# Fitting a minibinder to an Erysipelotrichales aspartyl beta-hydroxylase

Target sequence, possibly a single domain of the protein: MQFGELTKNLLLMGIGAAATTAEKSREIVDDLVKKGEITIDQGKVLNEELKSKATDKVSESMLKRVDKMSKEQRDALRAKLKEMDQDEEADKADVDQ

Starting binder, 85 residues in four helices: SKEEMEEFVEEVLKHPEKFKEEAISEARSALESGESPEEGKRELRRIIRLLETLRDIAEKNPNFSKEFIEILSYFINIFKEVLNQ

Predicted structure:
Amino acid sequence: MQFGELTKNLLLMGIGAAATTAEKSREIVDDLVKKGEITIDQGKVLNEELKSKATDKVSESMLKRVDKMSKEQRDALRAKLKEMDQDEEADKADVDQ
Amino acid sequence: SKEEMEEFVEEVLKHPEKFKEEAISEARSALESGESPEEGKRELRRIIRLLETLRDIAEKNPNFSKEFIEILSYFINIFKEVLNQ
Repeated sequence: MQFGELTKNLLLMGIGAAATTAEKSREIVDDLVKKGEITIDQGKVLNEELKSKATDKVSESMLKRVDKMSKEQRDALRAKLKEMDQDEEADKADVDQ
Repeated sequence: SKEEMEEFVEEVLKHPEKFKEEAISEARSALESGESPEEGKRELRRIIRLLETLRDIAEKNPNFSKEFIEILSYFINIFKEVLNQ
């Protein structure tokens, strides 16, 4: 049985604000399941939603930092990304060897 | 996160009737769940306890604004009113 949207959003915001790390948020969800206040399936939904929000927040934060970068900083980032792409191509070539 | 909580608080304060209607609708949906009225009442009581546990967590953690705790209490009271109708 799934939560209603309001209850789910309150739980996600509350757990997210109470937990400084992903490990802490899982501990809170697990404790709620252990106390019988939510089901195992509801705990899985909360854990997936908390994971998804953390991933989206990291991506948004990175893009926001790019928007505020100077031209020199953007050039340095572009060079670093190119270096990382070249490292991936080199790793593929090593596999063929 | 604290920023998401503050945005939620602002949204509730901007649109109090929208969130009141959402809370009432959610509580009624819980009452209508299950195979009997008694199962629906048990489900709504469980949701109320869950929100009260969340409020207890929020009261012990400095990251939570007083406004968020008051909004939690407001929603809990709405759910309790629907339960007793």

The site centers on a target helix bearing L6, T7, L10, L11, M13, G14, A17 and A18. It also includes the target's F3 and G4, just before that helix, along with L32 and a loop containing E37 and I38.

All structures and binding outcomes here come from a predictive model, and none has been measured. Each mutant is compared with the parent, the best design up to that point.

## The binder's loop and the target's loop

What does F64E do? F64, in the binder's loop before helix 4, rests against target G14, A17 and A18.

Prediction: The mutant ranks better and becomes the parent. E64 only grazes target A17. Binder N61 moves its backbone hydrogen bond from target A18 to A17, and binder N63 loses its own to A17. Meanwhile binder M5 settles against target M13, and binder E26 gains a hydrogen bond to the backbone of target G4. The ring is evidently dispensable, and removing it may let the binder seat more comfortably.

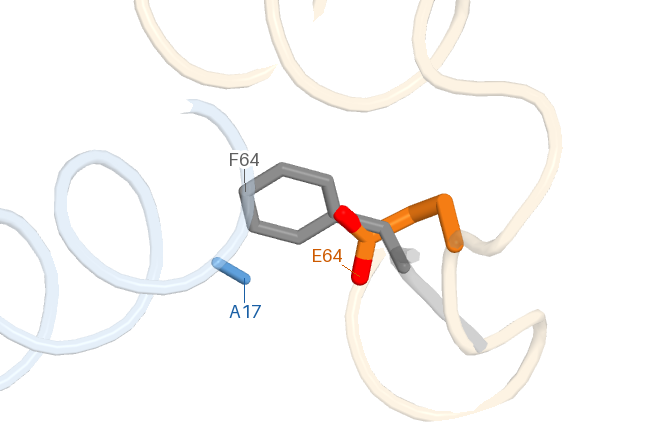
F64E beside target A17, with the old side chain in gray, the new one in orange and target residues in blue. Here and below, any dashes link polar atoms that lie close in one sampled model; the discussion ignores those that don't recur across predictions.

How does R49D fare? R49, on binder helix 3, forms a salt bridge with target E37.

Prediction: The calculation disfavors it. D49 finds no lasting partner, and the pose shifts, loosening binder R46 from target E37 and binder T53 from target L32. The likely cost is that an attraction to E37 has become a repulsion.

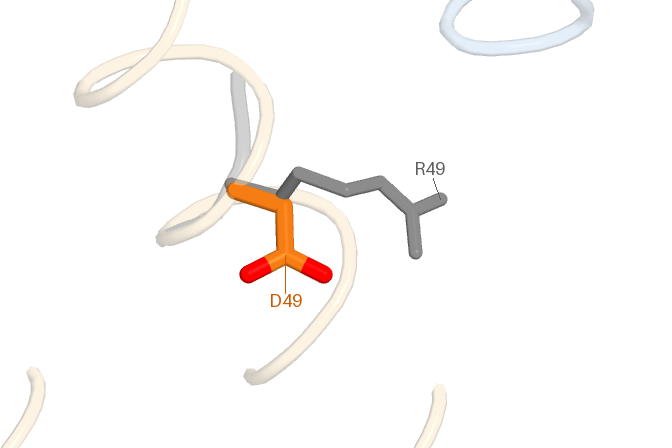
R49D, with no target residue near enough to be drawn.

## Along binder helices 2 and 3

What follows from E26M? E26, on binder helix 2, lies against target G4 and L6. It hydrogen-bonds to the backbone of G4, L6 and T7, and to the T7 side chain.

Prediction: The replacement is expected to hurt badly, and the model can no longer place the binder reliably. The first turn of a helix exposes backbone NH groups, which a carboxylate is well suited to cap. Methionine has similar reach but presumably cannot do that job.

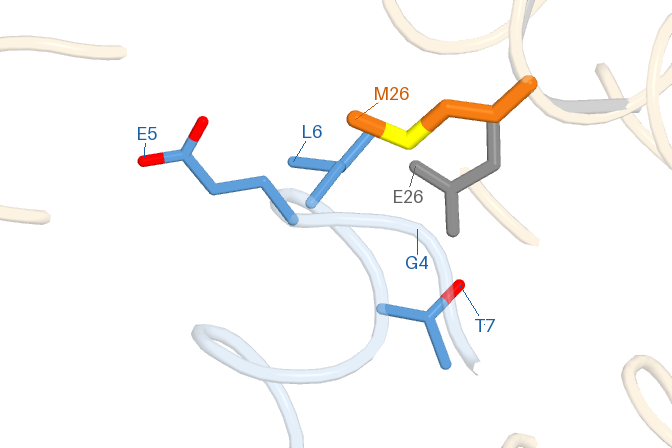
E26M overlaid on the parent's pose, with target G4, E5, L6 and T7.

What about A30M with T53K? A30, on binder helix 2, has no regular target contact. T53, on helix 3, packs against target L32 and E37 and hydrogen-bonds to E37.

Prediction: The pair ranks worse. K53 makes a salt bridge with target E37, and M30 brushes target M1 and T7. However, the pose moves, and binder L50 and L54 lose their packing on target F3 and L10, respectively. The new salt bridge may not repay the disturbed packing, though neither replacement can be blamed separately.

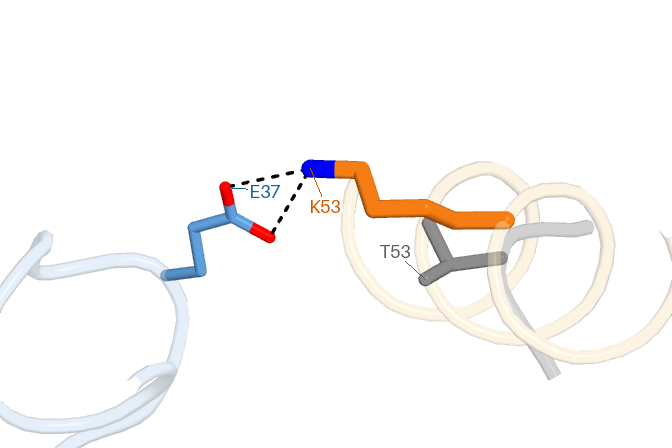
T53K with target E37.

Does S33K make a difference? S33, on binder helix 2, makes glancing contact with target M1.

Prediction: It is predicted to be harmless but brings no clear gain, so the parent stays. The pose shifts, and K33 just reaches target Q2. A flexible, charged side chain can probably remain in solvent at this edge.

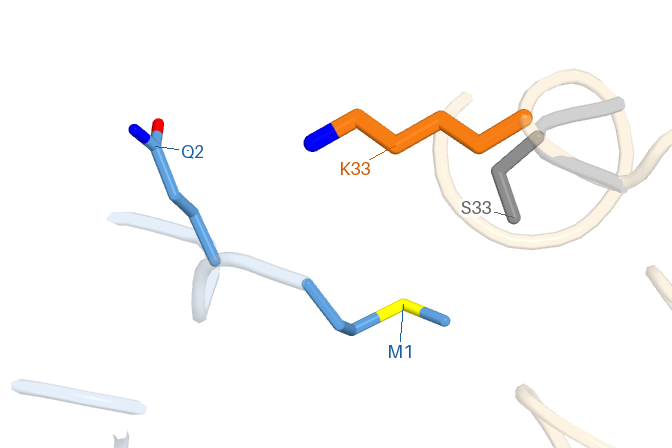
S33K with target M1 and Q2.

What happens with L54E? L54, on binder helix 3, sits against target L10, L11 and G14.

Prediction: Predicted affinity decreases sharply, and no dependable pose emerges. Glycine's lack of a side chain leaves a hollow beside the two target leucines. Leucine suits such a spot, whereas a carboxylate would probably be buried without a partner.

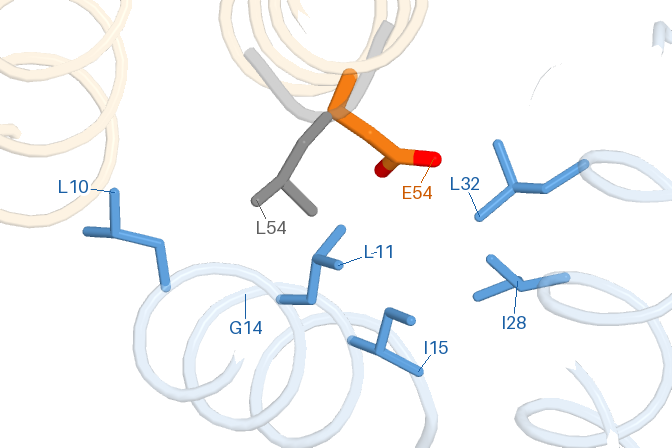
L54E overlaid on the parent's pose, with target L10, L11, G14, I15, I28 and L32.

What is the effect of A23R? A23, on binder helix 2, lightly touches target L6.

Prediction: The calculation strongly disfavors the mutant and settles on no convincing complex. A light contact need not mean spare room. Arginine may crowd target L6 or disturb binder E26, one turn away.

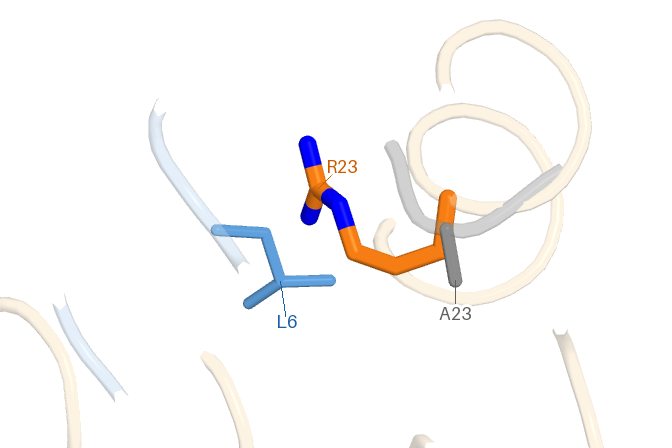
A23R overlaid on the parent's pose, with target L6.

## Binder helix 1 and the surrounding surface

How do M5G and A30V fare together? M5, on binder helix 1, packs against target M13, while A30 on helix 2 has no regular target contact.

Prediction: The pair is favored, and both replacements pass into the new parent. G5 only skims target M13, and V30 makes no lasting contact. As the pose shifts, binder E26 loses its bond to the target G4 backbone and binder T53 leaves target L32. These contacts do not explain the gain, and neither replacement is tested alone.

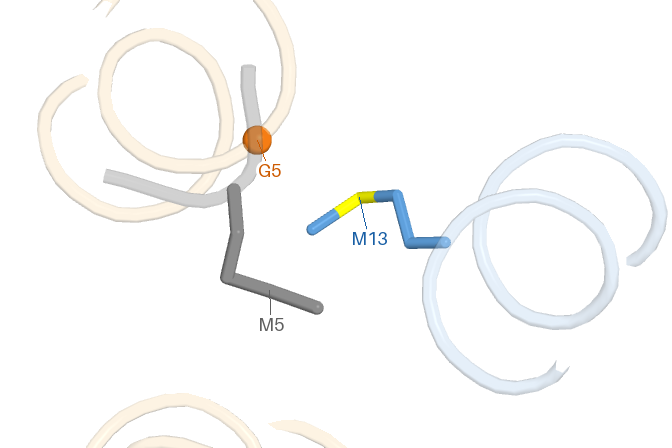
M5G with target M13.

What does E3R do? E3, on binder helix 1, has no consistent contact with the target.

Prediction: The mutant ranks far worse. R3 has no steady partner either, yet contacts along binder helix 3 change. Its T53 and L54 release target E37 and L10, while its L51, L54 and I57 pick up target L11, I15 and A18. The charge reversal may act indirectly, but the contacts do not show how.

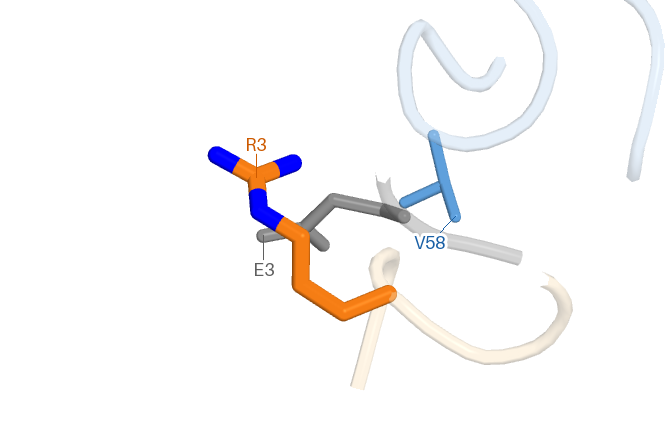
E3R with target V58.

And F68Y? F68, on binder helix 4, lies across target L10, M13 and G14.

Prediction: It is predicted to be harmful. In a shifted pose, Y68 packs against target M13 and A17 and no longer against L10 or G14. Binder L54 also leaves target L10, and binder T53 leaves target E37. The added hydroxyl probably fits poorly on this nonpolar surface and pushes the ring toward the edge.

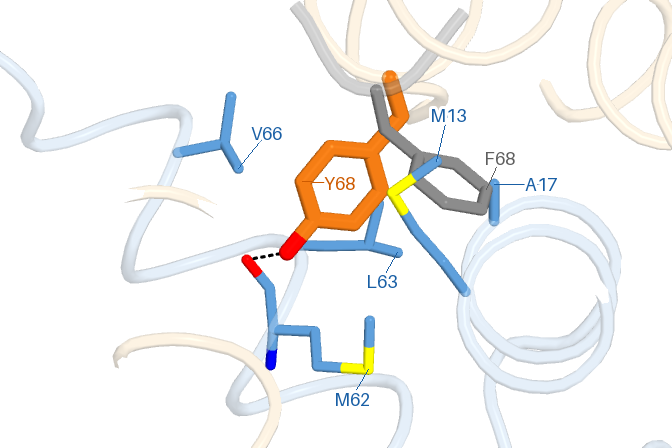
F68Y with target M13, A17, M62, L63 and V66.

How does S33I compare? Binder S33 still only grazes target M1.

Prediction: Predicted affinity decreases. I33 does pack against target M1, but binder L54 loses target L10. Since lysine is tolerated here, size alone is an unlikely cause. A branched, nonpolar side chain may gain an edge contact at the expense of a central one.

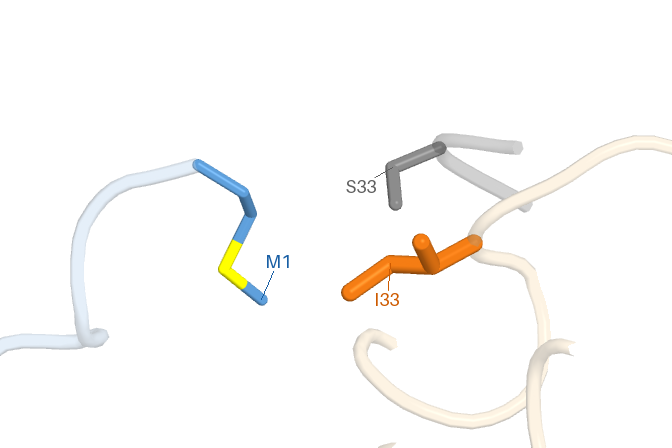
S33I with target M1.

What comes of L54H with F75Y? Binder L54 covers target L10, L11 and G14, and F75, on helix 4, packs against target L6 and L10.

Prediction: The combination is strongly disfavored, and its placement on the target is uncertain. Both replacements bring polar groups to the leucine patch. The result agrees with L54E, but either replacement, or both, could be responsible.

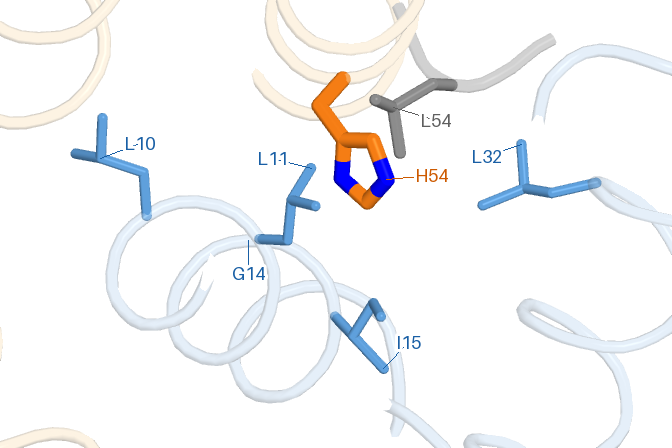
L54H with target L10, L11, G14, I15 and L32.

What is the effect of E4K? E4, on binder helix 1, has no stable target partner.

Prediction: It is expected to hurt. K4 likewise makes no steady contact, but the pose moves and binder L54 comes off target L10. As with E3R, an acid near the binder's N-terminus becomes a base. Longer-range charge effects are a possible cause, though no direct contact confirms this.

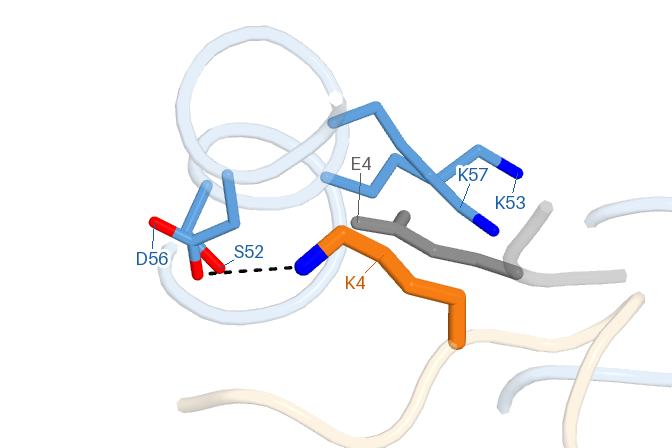
E4K with target S52, K53, D56 and K57.

## Around the target's leucines and E37

What does F8L do? F8, on binder helix 1, rests on target L10 and M13.

Prediction: Predicted affinity decreases greatly. L8 packs against target N9 instead, and in the altered pose binder L54, F68 and L72 all lose target L10. New contacts with target L11, I15 and A18 do not compensate. Leucine is nonpolar too, so the ring's size and shape probably hold this cluster together.

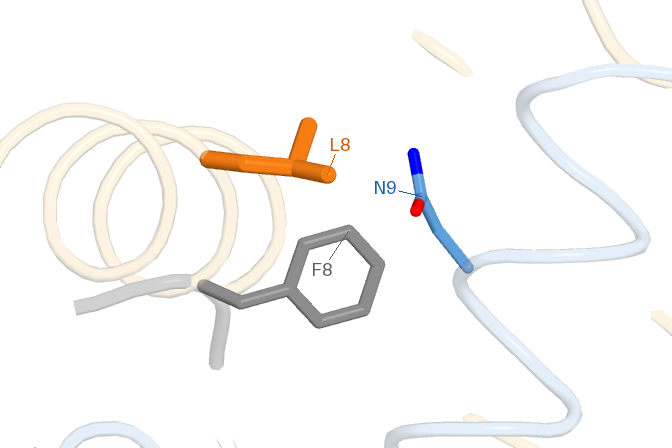
F8L with target N9.

How does R46E fare? In this parent, R46 on binder helix 3 lightly touches target G36, E37, I38 and T39.

Prediction: The mutant ranks much worse, with no trustworthy pose. Glutamate would face the acidic target E37, and it cannot donate the hydrogen bonds that R46 makes to the E37 backbone and target Q42 in the starting design. Together with R49D, this suggests that the loop disfavors nearby negative charge.

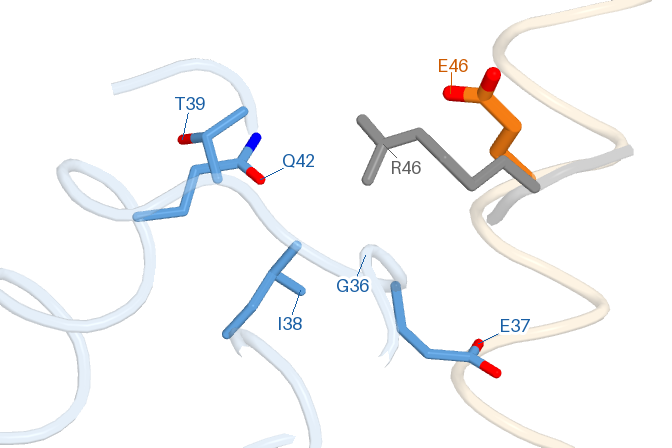
R46E with target G36, E37, I38, T39 and Q42.

What about F75M? Binder F75 lies against target L6 and L10.

Prediction: The replacement is predicted to be helpful, and this mutant becomes the parent. M75 keeps both contacts and adds target T7. Binder L50 gains packing on target E37 and binder T53 regains target L32, although binder L51 leaves target L10. A flexible, nonpolar chain may follow this surface more closely than a rigid ring.

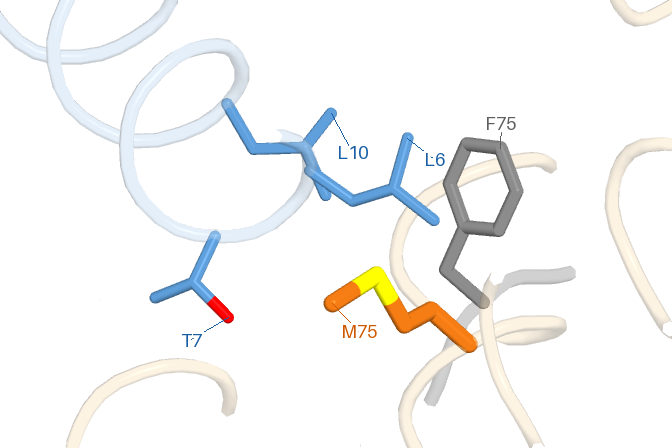
F75M with target L6, T7 and L10.

What follows from V9A with A23G? V9, on binder helix 1, brushes target M13, and A23, on helix 2, brushes target L6.

Prediction: The pair ranks worse, so the parent is kept. A9 has no lasting target contact, while G23 still grazes target L6. Smaller side chains may weaken the binder's own packing, and glycine tends to destabilize helices, but the two effects cannot be separated.

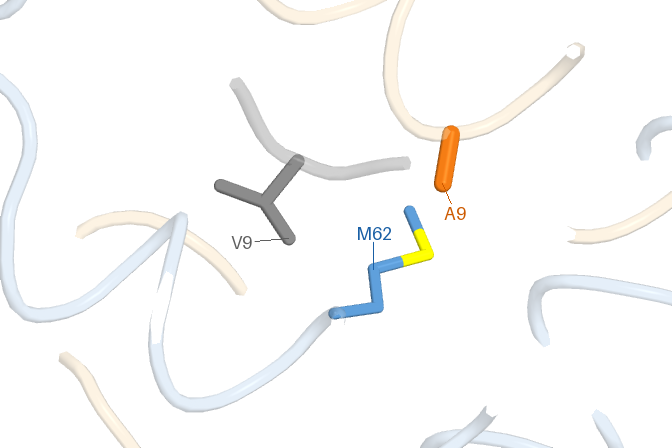
V9A with target M62.

## What this target wants

The best design overall carries M5G, A30V, F64E and F75M. It ranks far better than the start, and its interface is predicted with confidence.

Final sequence: SKEEGEEFVEEVLKHPEKFKEEAISEARSVLESGESPEEGKRELRRIIRLLETLRDIAEKNPNESKEFIEILSYMINIFKEVLNQ

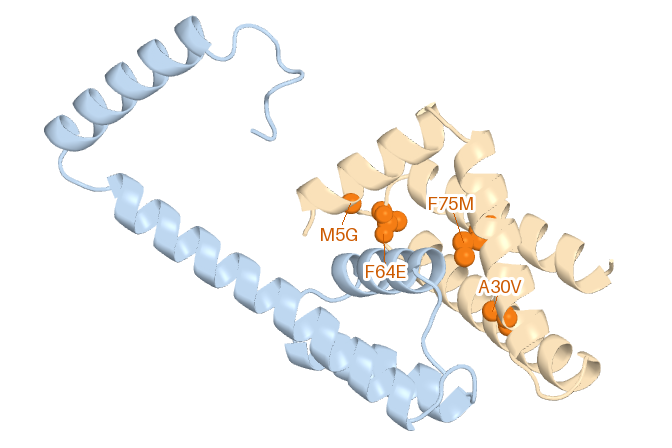
The whole final complex, with the target in pale blue, the binder in pale orange and side chains that differ from the start as orange spheres.

The predictions favor a closely fitted nonpolar cluster around target L10, formed by binder F8, L54, F68, L72 and M75. They prefer phenylalanine to leucine at 8 and to tyrosine at 68, leucine to glutamate at 54, and methionine to phenylalanine at 75. Beside this cluster, binder L50 packs against target F3, L11, L32, E37 and I38, though it is never varied.

They also favor polar anchors on either side. Binder E26 caps the start of the target helix, with a small alanine nearby at 23. Binder R46, R49 and T53 suit the region around target E37. At the rim, glutamate is preferred to phenylalanine at binder position 64.

The predictions argue against acids at binder positions 46 and 49, polar groups in the leucine patch, arginine at 23, and positive charge at 3 and 4. An added contact is no guarantee of improvement: several mutants gain one while binder L54 slips off target L10, and each of those ranks worse.